Substitutions in an antibody Fv modelled against YafQ

The target is the mRNA interferase YafQ from Bacteroidota.

Target sequence: MYQLEQTGKFKKDIKLAKKRGLDMRLLDEVVTHLVEKGSLPQKNKPHKLTGNYKGFWECHIQSDWLLVWEQDEAIRLITLTRTGTHSDLF

Starting Fv, numbered sequentially along each chain (HC, heavy; LC, light): VH: EVKLVESGGGLVAPGGSLKLSCAASGFTFSKYLMSWVRQTPEKRLEWVAYIDDDGDETYYPDTVKGRFTISRDNAKNTLYLQMSSLKSEDTAIYYCIRETLIYSYWGQGTTLTVSS VL: DVLMTQTPLSLPVSLGDQASISCRSSQTIDDNFFNYDLEWYLQKPGQSPKLLIYRVSRRASGVPDRFSGSGSGTDFTLKISRVEAEDLGVYYCFQAGEDYYTFGGGTKLEIK

Here is the predicted structure of the unmutated complex.
């Protein structure tokens, strides 16, 4: 089981996601699975990012809704970094 | 090891000012959201300030808004709470909080007494 | 603002008793990290508060299974199945809203 934190930018992203009417239960399910297992099922398409986001993970909550996080295995910490559409994040 | 050490508490007359500090160590301070929470003599816990990781956003409850200012210096790993126009109801132990979604970390506290 | 009303304010018990603490919110709380997370804290004498329960019913690491949280909507309960001396102190419920955090008034668990 992992420790869980968020960035200030992620907190702002959550406020925007709520205003857009996105279903926060879907995000909660993914994050809960990540905290408990340290990984995600294939349906969420988890993968490592490159370039400016080297060292970060990305997955899909649903079509055009992404989650970006860091994962430190030494201290078992997940840092929720960004969430939103591709155009929001990239 | 994570440590949060508050300082700067003391005795202040009503209407006075005081600045609290919280020295952080054992983690990357600039990555974390921070808060101050106070505990009154009646043992009630009250959130009094929030600041995001880069200092861009701050929030306060109405009870302290306009009188308290939270700030941080990420180069010095220090969180601050500037308090002014102090009232007797501000008497409390003030805790520095490293906010996380699970396992928020609480400091040891520093005591403010507002009394004539 | 979300108000958290906690009862009783004082709960005298004998060791080995079951204890039950109630927390009522003025608004509905979801079982969700991102919508009004409900937590329980214990503050032992001379210490800062420590997390017992998060997400209504999930025990924090190292918390014994004699502690259980339950509830939904506006009504939440913390139960201790067999009180031990190390359980004495003040219990707080807590909610995290979007821009506002609220604690219950506290329940002092003490020996009769």
């Amino acid at each position: 089981m992992y420790q869980l934190e968020q960035t200030g930018k992620f907190k702002k992203d959550i406020k925007l996601a709520k205003k857009r009417g996105l279903d926060m239960r879907l995000l909660d399910e993914v994050v809960t699975h990540l905290v408990e297992k340290g990984s995600l099922p294939q349906k969420n398409k988890p993968h490592k990012l490159t370039g400016n986001y080297k060292g970060f993970w990305e997955c899909h909550i649903q079509s055009d809704w992404l989650l970006v996080w860091e994962q430190d295995e030494a201290i078992r910490l997940i840092t929720l970094t960004r969430t939103g559409t591709h155009s929001d994040l990239f | 090891e994570v440590k949060l050490v508050e300082s700067g508490g003391g005795l202040v007359a009503p209407g006075g000012s005081l600045k609290l500090s919280c020295a952080a160590s054992g983690f990357t301070f600039s990555k974390y959201l921070m808060s101050w929470v106070r505990q009154t003599p009646e043992k009630r816990l009250e959130w009094v300030a929030y600041i995001d990781d880069d200092g861009d956003e701050t929030y306060y409850p109405d009870t302290v808004k306009g009188r308290f200012t939270i700030s941080r210096d990420n180069a010095k790993n220090t969180l601050y709470l500037q308090m002014s126009s102090l009232k007797s109801e501000d008497t409390a132990i003030y805790y520095c909080i490293r906010e996380t979604l699970i396992y928020s970390y609480w400091g040891q506290g520093t005591t403010l007494t507002v009394s004539s | 603002d979300v108000l958290m009303t906690q009862t009783p304010l004082s709960l005298p018990v004998s060791l080995g008793d079951q204890a039950s603490i109630s927390c009522r919110s003025s608004q509905t709380i979801d079982d969700n990290f991102f919508n009004y997370d409900l937590e329980w804290y214990l503050q032992k004498p001379g210490q800062s508060p420590k997390l017992l329960i998060y997400r209504v019913s999930r025990r924090a690491s190292g918390v014994p299974d004699r502690f259980s949280g339950s509830g939904s909507g506006t009504d939440f309960t913390l139960k201790i199945s067999r009180v031990e001396a190390e359980d004495l102190g003040v219990y707080y419920c807590f909610q995290a809203g979007e821009d506002y955090y609220t604690f219950g008034g506290g329940t002092k668990l003490e020996i009769k």

All structures and outcomes here are computed predictions, not measurements.

The first variant changes the starting design, our initial reference, by LC Y54->A. This framework tyrosine lies against target M1. The model says the substitution weakens the interface. Alanine makes no lasting contact, and HC I102 loses its backbone hydrogen bond to target L4, so the ring may help steady the target's N-terminus.

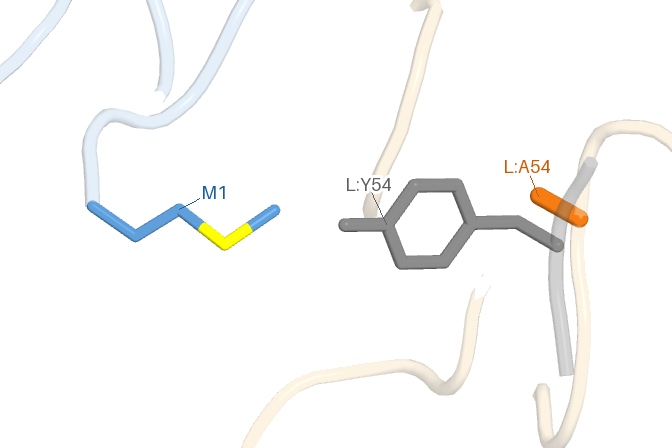
LC Y54->A beside target M1, with the old side chain gray, the new one orange and target residues blue. In every panel, a dashed line is a polar contact in that particular model; some don't hold up in repeat predictions, and the text doesn't count them.

LC F34->Y alters a CDR-L1 residue nestled among target F10, I14, M24, L27, D28, V31 and L80, with a backbone hydrogen bond to K18. Relative to the reference, it makes a far poorer predicted binder. Tyrosine touches only target I14, K18 and M24. The mostly hydrophobic pocket probably cannot accommodate a polar hydroxyl, which is costly to bury without a partner.

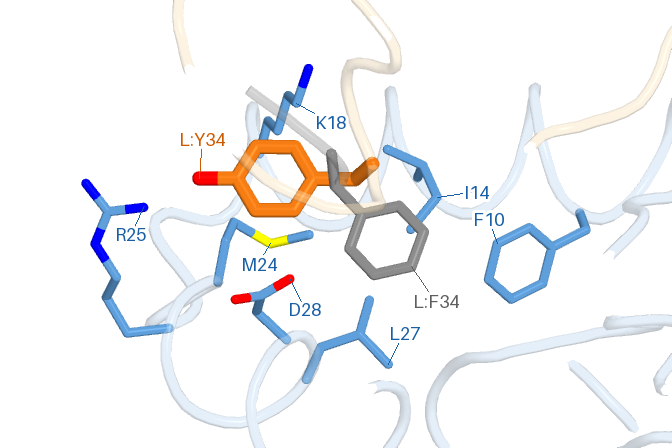
LC F34->Y with target F10, I14, K18, M24, R25, L27 and D28.

In CDR-H2, HC D52->Y replaces an aspartate that forms a salt bridge with target K12. Against YafQ, predicted binding is about unchanged. Tyrosine rests against target K11 and K12 and hydrogen-bonds to K15, plausibly offsetting the lost bridge and other lost contacts. The reference stays as it is.

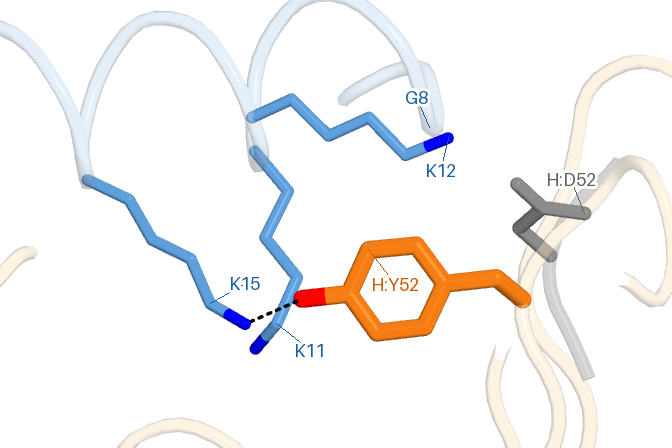
HC D52->Y with target G8, K11, K12 and K15.

Next, LC N32->G in CDR-L1 comes with LC Y101->E in CDR-L3. The asparagine touches target D28, and the tyrosine hydrogen-bonds to target K11. The pair seems to hurt predicted binding badly. Neither new residue holds a contact, and LC F33 moves toward target F10, I14 and M24 while LC F34 loses F10. Glycine may loosen the loop, but the two effects cannot be separated.

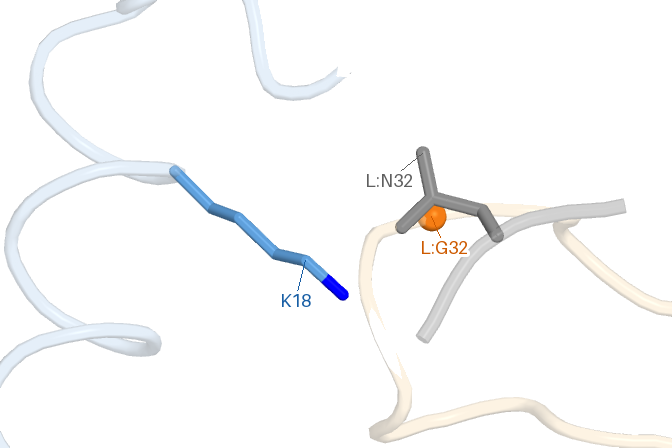
LC N32->G with target K18, the old binder overlaid on the new pose.

HC Y59->W, at a CDR-H2 tyrosine that hydrogen-bonds to target K15, is combined with LC F34->Y at the pocket. The model says the interface weakens greatly. The pose shifts, tryptophan only grazes K15, and tyrosine again misses the pocket's hydrophobic core. Since LC F34->Y does comparable damage alone, we learn little about the tryptophan.

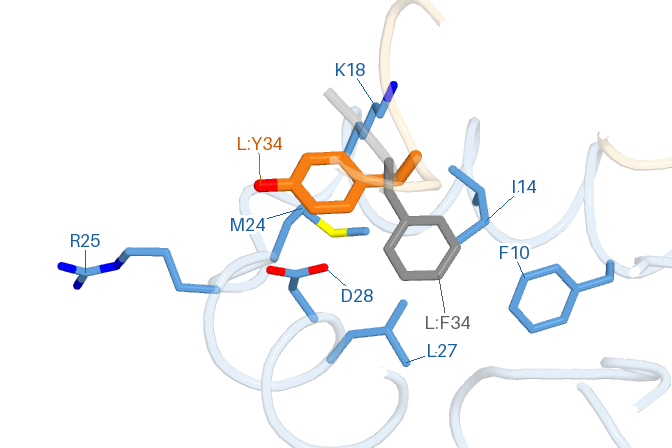
LC F34->Y with target F10, I14, K18, M24, R25, L27 and D28.

LC N35->I changes a CDR-L1 asparagine that hydrogen-bonds to target K18. The result is a poorer predicted binder than the reference. Isoleucine touches target M24, which LC F34 no longer reaches. The likely cost is the lost polar partner for the lysine, which the hydrophobic contact does not repay.

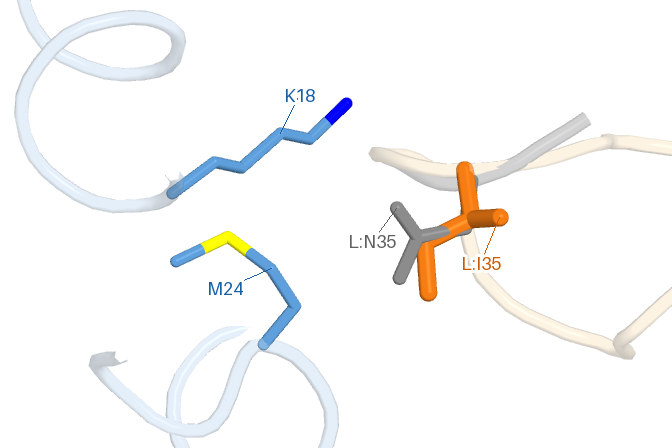
LC N35->I with target K18 and M24.

LC Y101->F removes just the hydroxyl that bonds to target K11. This makes for a worse binder in the prediction. Phenylalanine has no stable target contact, suggesting that the hydrogen bond is what makes this tyrosine useful. Glutamate also failed to engage K11 from here, so reach may matter as much as polarity.

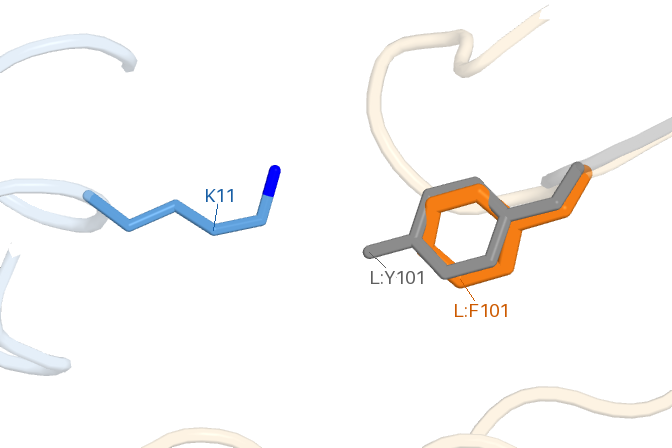
LC Y101->F with target K11.

HC Y50->R is paired with LC R55->Y. The CDR-H2 tyrosine lies against target K11, while the CDR-L2 arginine forms a salt bridge with target D28 and a hydrogen bond with T32. Together they seem to hurt modelled binding severely. The pose shifts, leaving the new arginine near target K15 and the new tyrosine bonded to target Q6. Both charge repulsion and the lost salt bridge could contribute.

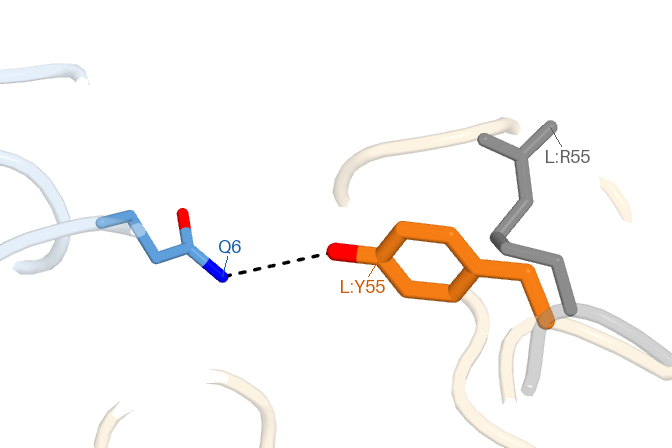
LC R55->Y with target Q6, the old binder overlaid on the new pose.

LC N32->D swaps the amide beside target D28 for a carboxylate. The model says this weakens the interface. Aspartate keeps no contact, and LC N35 loses its bond to target K18. Repulsion from D28 is plausible, as is the loss of an amide that helps position the loop.

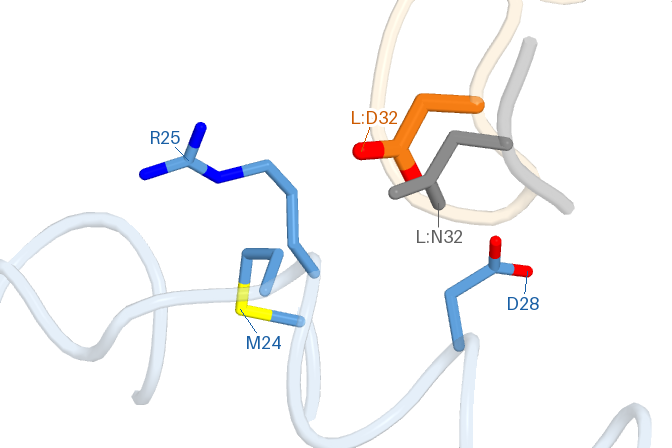
LC N32->D with target M24, R25 and D28.

The next variant carries HC L33->F in CDR-H1 and HC Y103->T in CDR-H3. The leucine touches target Q6, and the tyrosine brushes target M1. It is a better predicted binder and becomes the reference. Phenylalanine spreads across target Q6, T7, G8 and K11, while threonine makes no lasting contact. The broad ring may suit the surface left open by a glycine, though neither substitution is tested alone.

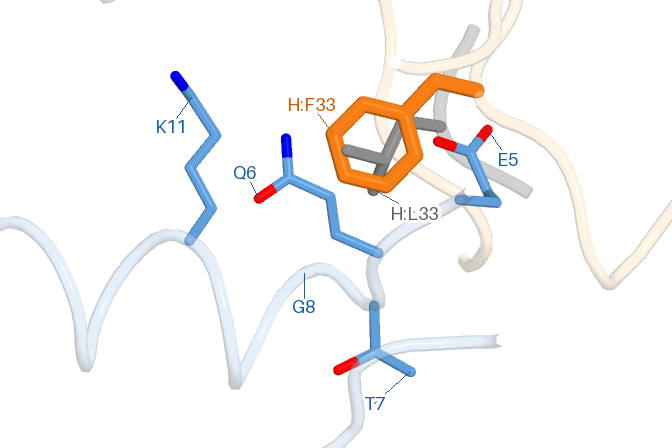
HC L33->F with target E5, Q6, T7, G8 and K11.

HC Y59->Q comes with LC F34->H. In the new reference, the tyrosine touches target K11 and bonds to K15, and the phenylalanine still fills the hydrophobic pocket. The pair makes for a much worse predicted binder. The model cannot place the Fv reliably, so there are no contacts to interpret. A polar ring being unwelcome in the pocket would fit the LC F34->Y result, but glutamine may share the blame.

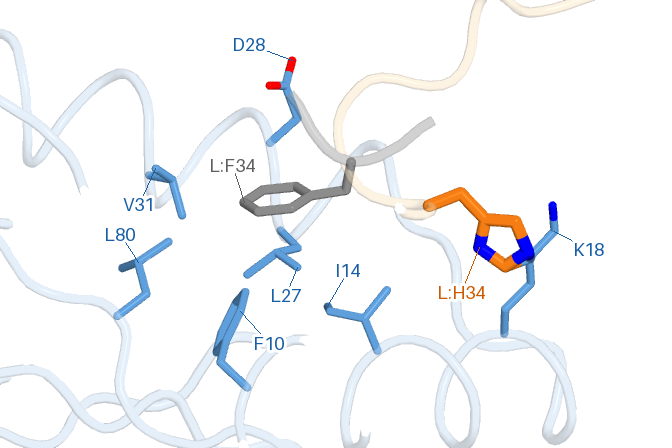
LC F34->H with target F10, I14, K18, L27, D28, V31 and L80.

HC Y50->R is now joined by HC L101->D in CDR-H3. The tyrosine only skims target Q6 and K11. The leucine touches target L4 and Q6 and shares a backbone hydrogen bond with L4. The combination seems to hurt predicted binding. In a shifted pose, arginine sits near target K11, and aspartate bonds to Q6 but loses L4. Repulsion and lost hydrophobic contact are both plausible causes.

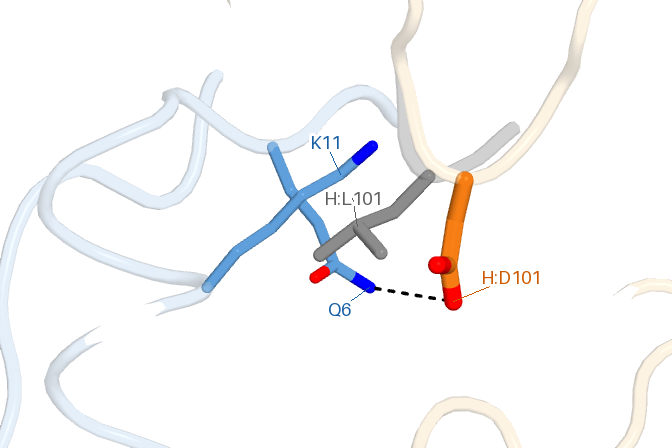
HC L101->D with target Q6 and K11, the old binder overlaid on the new pose.

HC E57->D in CDR-H2 and LC R58->L in CDR-L2 alter residues that form salt bridges with target K12 and E36, respectively. The model says they weaken the interface considerably. The pose moves, aspartate holds no contact, and leucine meets target M1. Aspartate may be too short and leucine has no charge, but their shares of the loss are unknown.

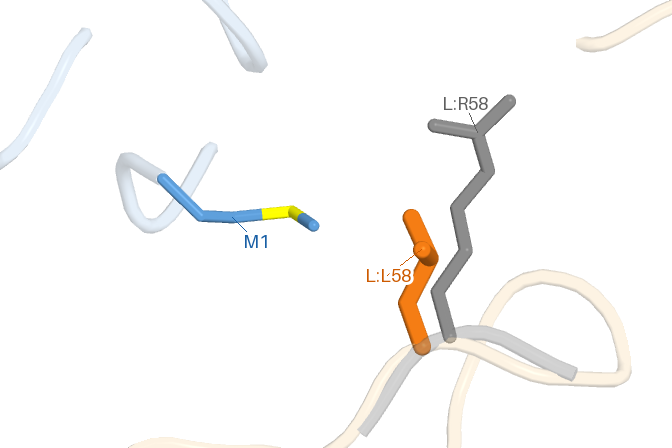
LC R58->L with target M1, the old binder overlaid on the new pose.

HC E99->K in CDR-H3 and LC V56->I in CDR-L2 change residues with no steady hold on the target. The variant is a better predicted binder and becomes the reference. Lysine only grazes target E5, and isoleucine makes no lasting contact. Elsewhere, HC K31 gains a salt bridge with target D72 and HC T100 regains E5. A more favorable charge near E5 might help, but the contacts do not clearly explain the gain or assign it to either substitution.

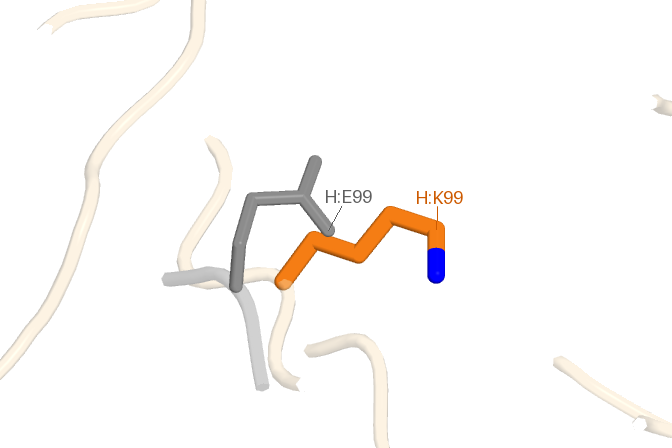
HC E99->K, with no target residue close enough to be drawn.

LC N32->S shortens an asparagine that now hydrogen-bonds to the backbone of target M24 as well as touching D28. This makes for a worse predicted binder. Serine bonds to D28 instead, and LC R55 loses its salt bridge to that residue. With the glycine and aspartate variants, this suggests that asparagine's length and neutral amide help hold CDR-L1 in place.

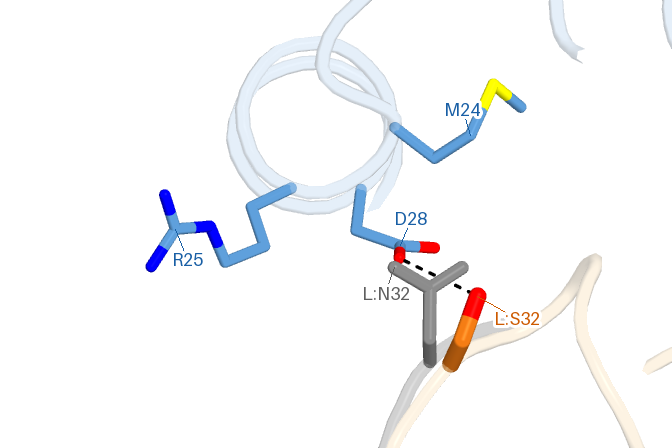
LC N32->S with target M24, R25 and D28.

HC I102->T changes a CDR-H3 residue that touches target M1, L4 and V35. It seems to help predicted binding and is carried forward. Threonine gives up M1 and V35, but stays against L4 and hydrogen-bonds to its backbone. An exposed strand edge offers unpaired backbone groups, which probably reward a hydroxyl on a similarly branched side chain.

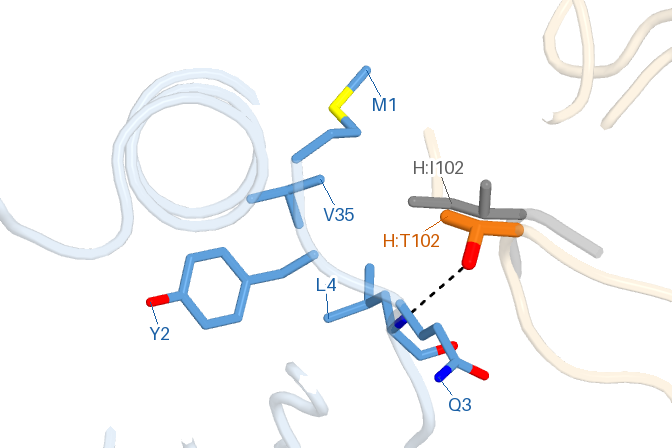
HC I102->T with target M1, Y2, Q3, L4 and V35.

This variant is the overall best, with a confidently modelled interface and far better predicted binding than the start. It carries HC L33->F, E99->K, I102->T and Y103->T, plus LC V56->I.

Final sequence: VH: EVKLVESGGGLVAPGGSLKLSCAASGFTFSKYFMSWVRQTPEKRLEWVAYIDDDGDETYYPDTVKGRFTISRDNAKNTLYLQMSSLKSEDTAIYYCIRKTLTTSYWGQGTTLTVSS VL: DVLMTQTPLSLPVSLGDQASISCRSSQTIDDNFFNYDLEWYLQKPGQSPKLLIYRISRRASGVPDRFSGSGSGTDFTLKISRVEAEDLGVYYCFQAGEDYYTFGGGTKLEIK

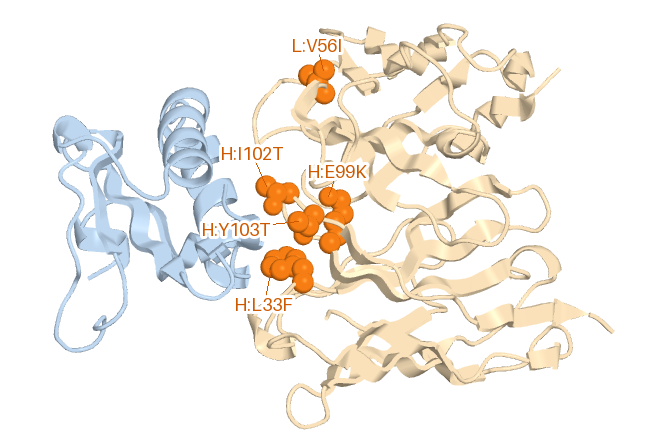
The whole final complex, with the target pale blue, the binder pale orange and side chains that differ from the start as orange spheres.

The predictions favor phenylalanine at LC 34, in the pocket formed by target F10, I14, L27, V31 and L80, with the asparagines LC N32 and N35 on either side. Along the target's first strand, they favor HC L101 and T102 against L4, combining nonpolar contact with hydrogen bonds to its backbone, and the ring of LC Y54 is worth keeping. An aromatic HC F33 over target Q6 to G8 also looks useful, though that evidence comes from a paired change.

Around these anchors, the favored designs match the target's charges. HC E57 and LC E98 and D99 face target K11, K12, K15 and K18, while LC R55 and R58 meet target D28 and E36. HC 52 tolerates aspartate or tyrosine, whereas LC 101 prefers tyrosine. The predictions argue against polar rings in the pocket, a small or acidic residue at LC 32 and a hydrophobic one at LC 35. With less certainty, they also disfavor arginine at HC 50 beside the target's lysines, aspartate at HC 101 and removal of the flanking arginines' salt bridges.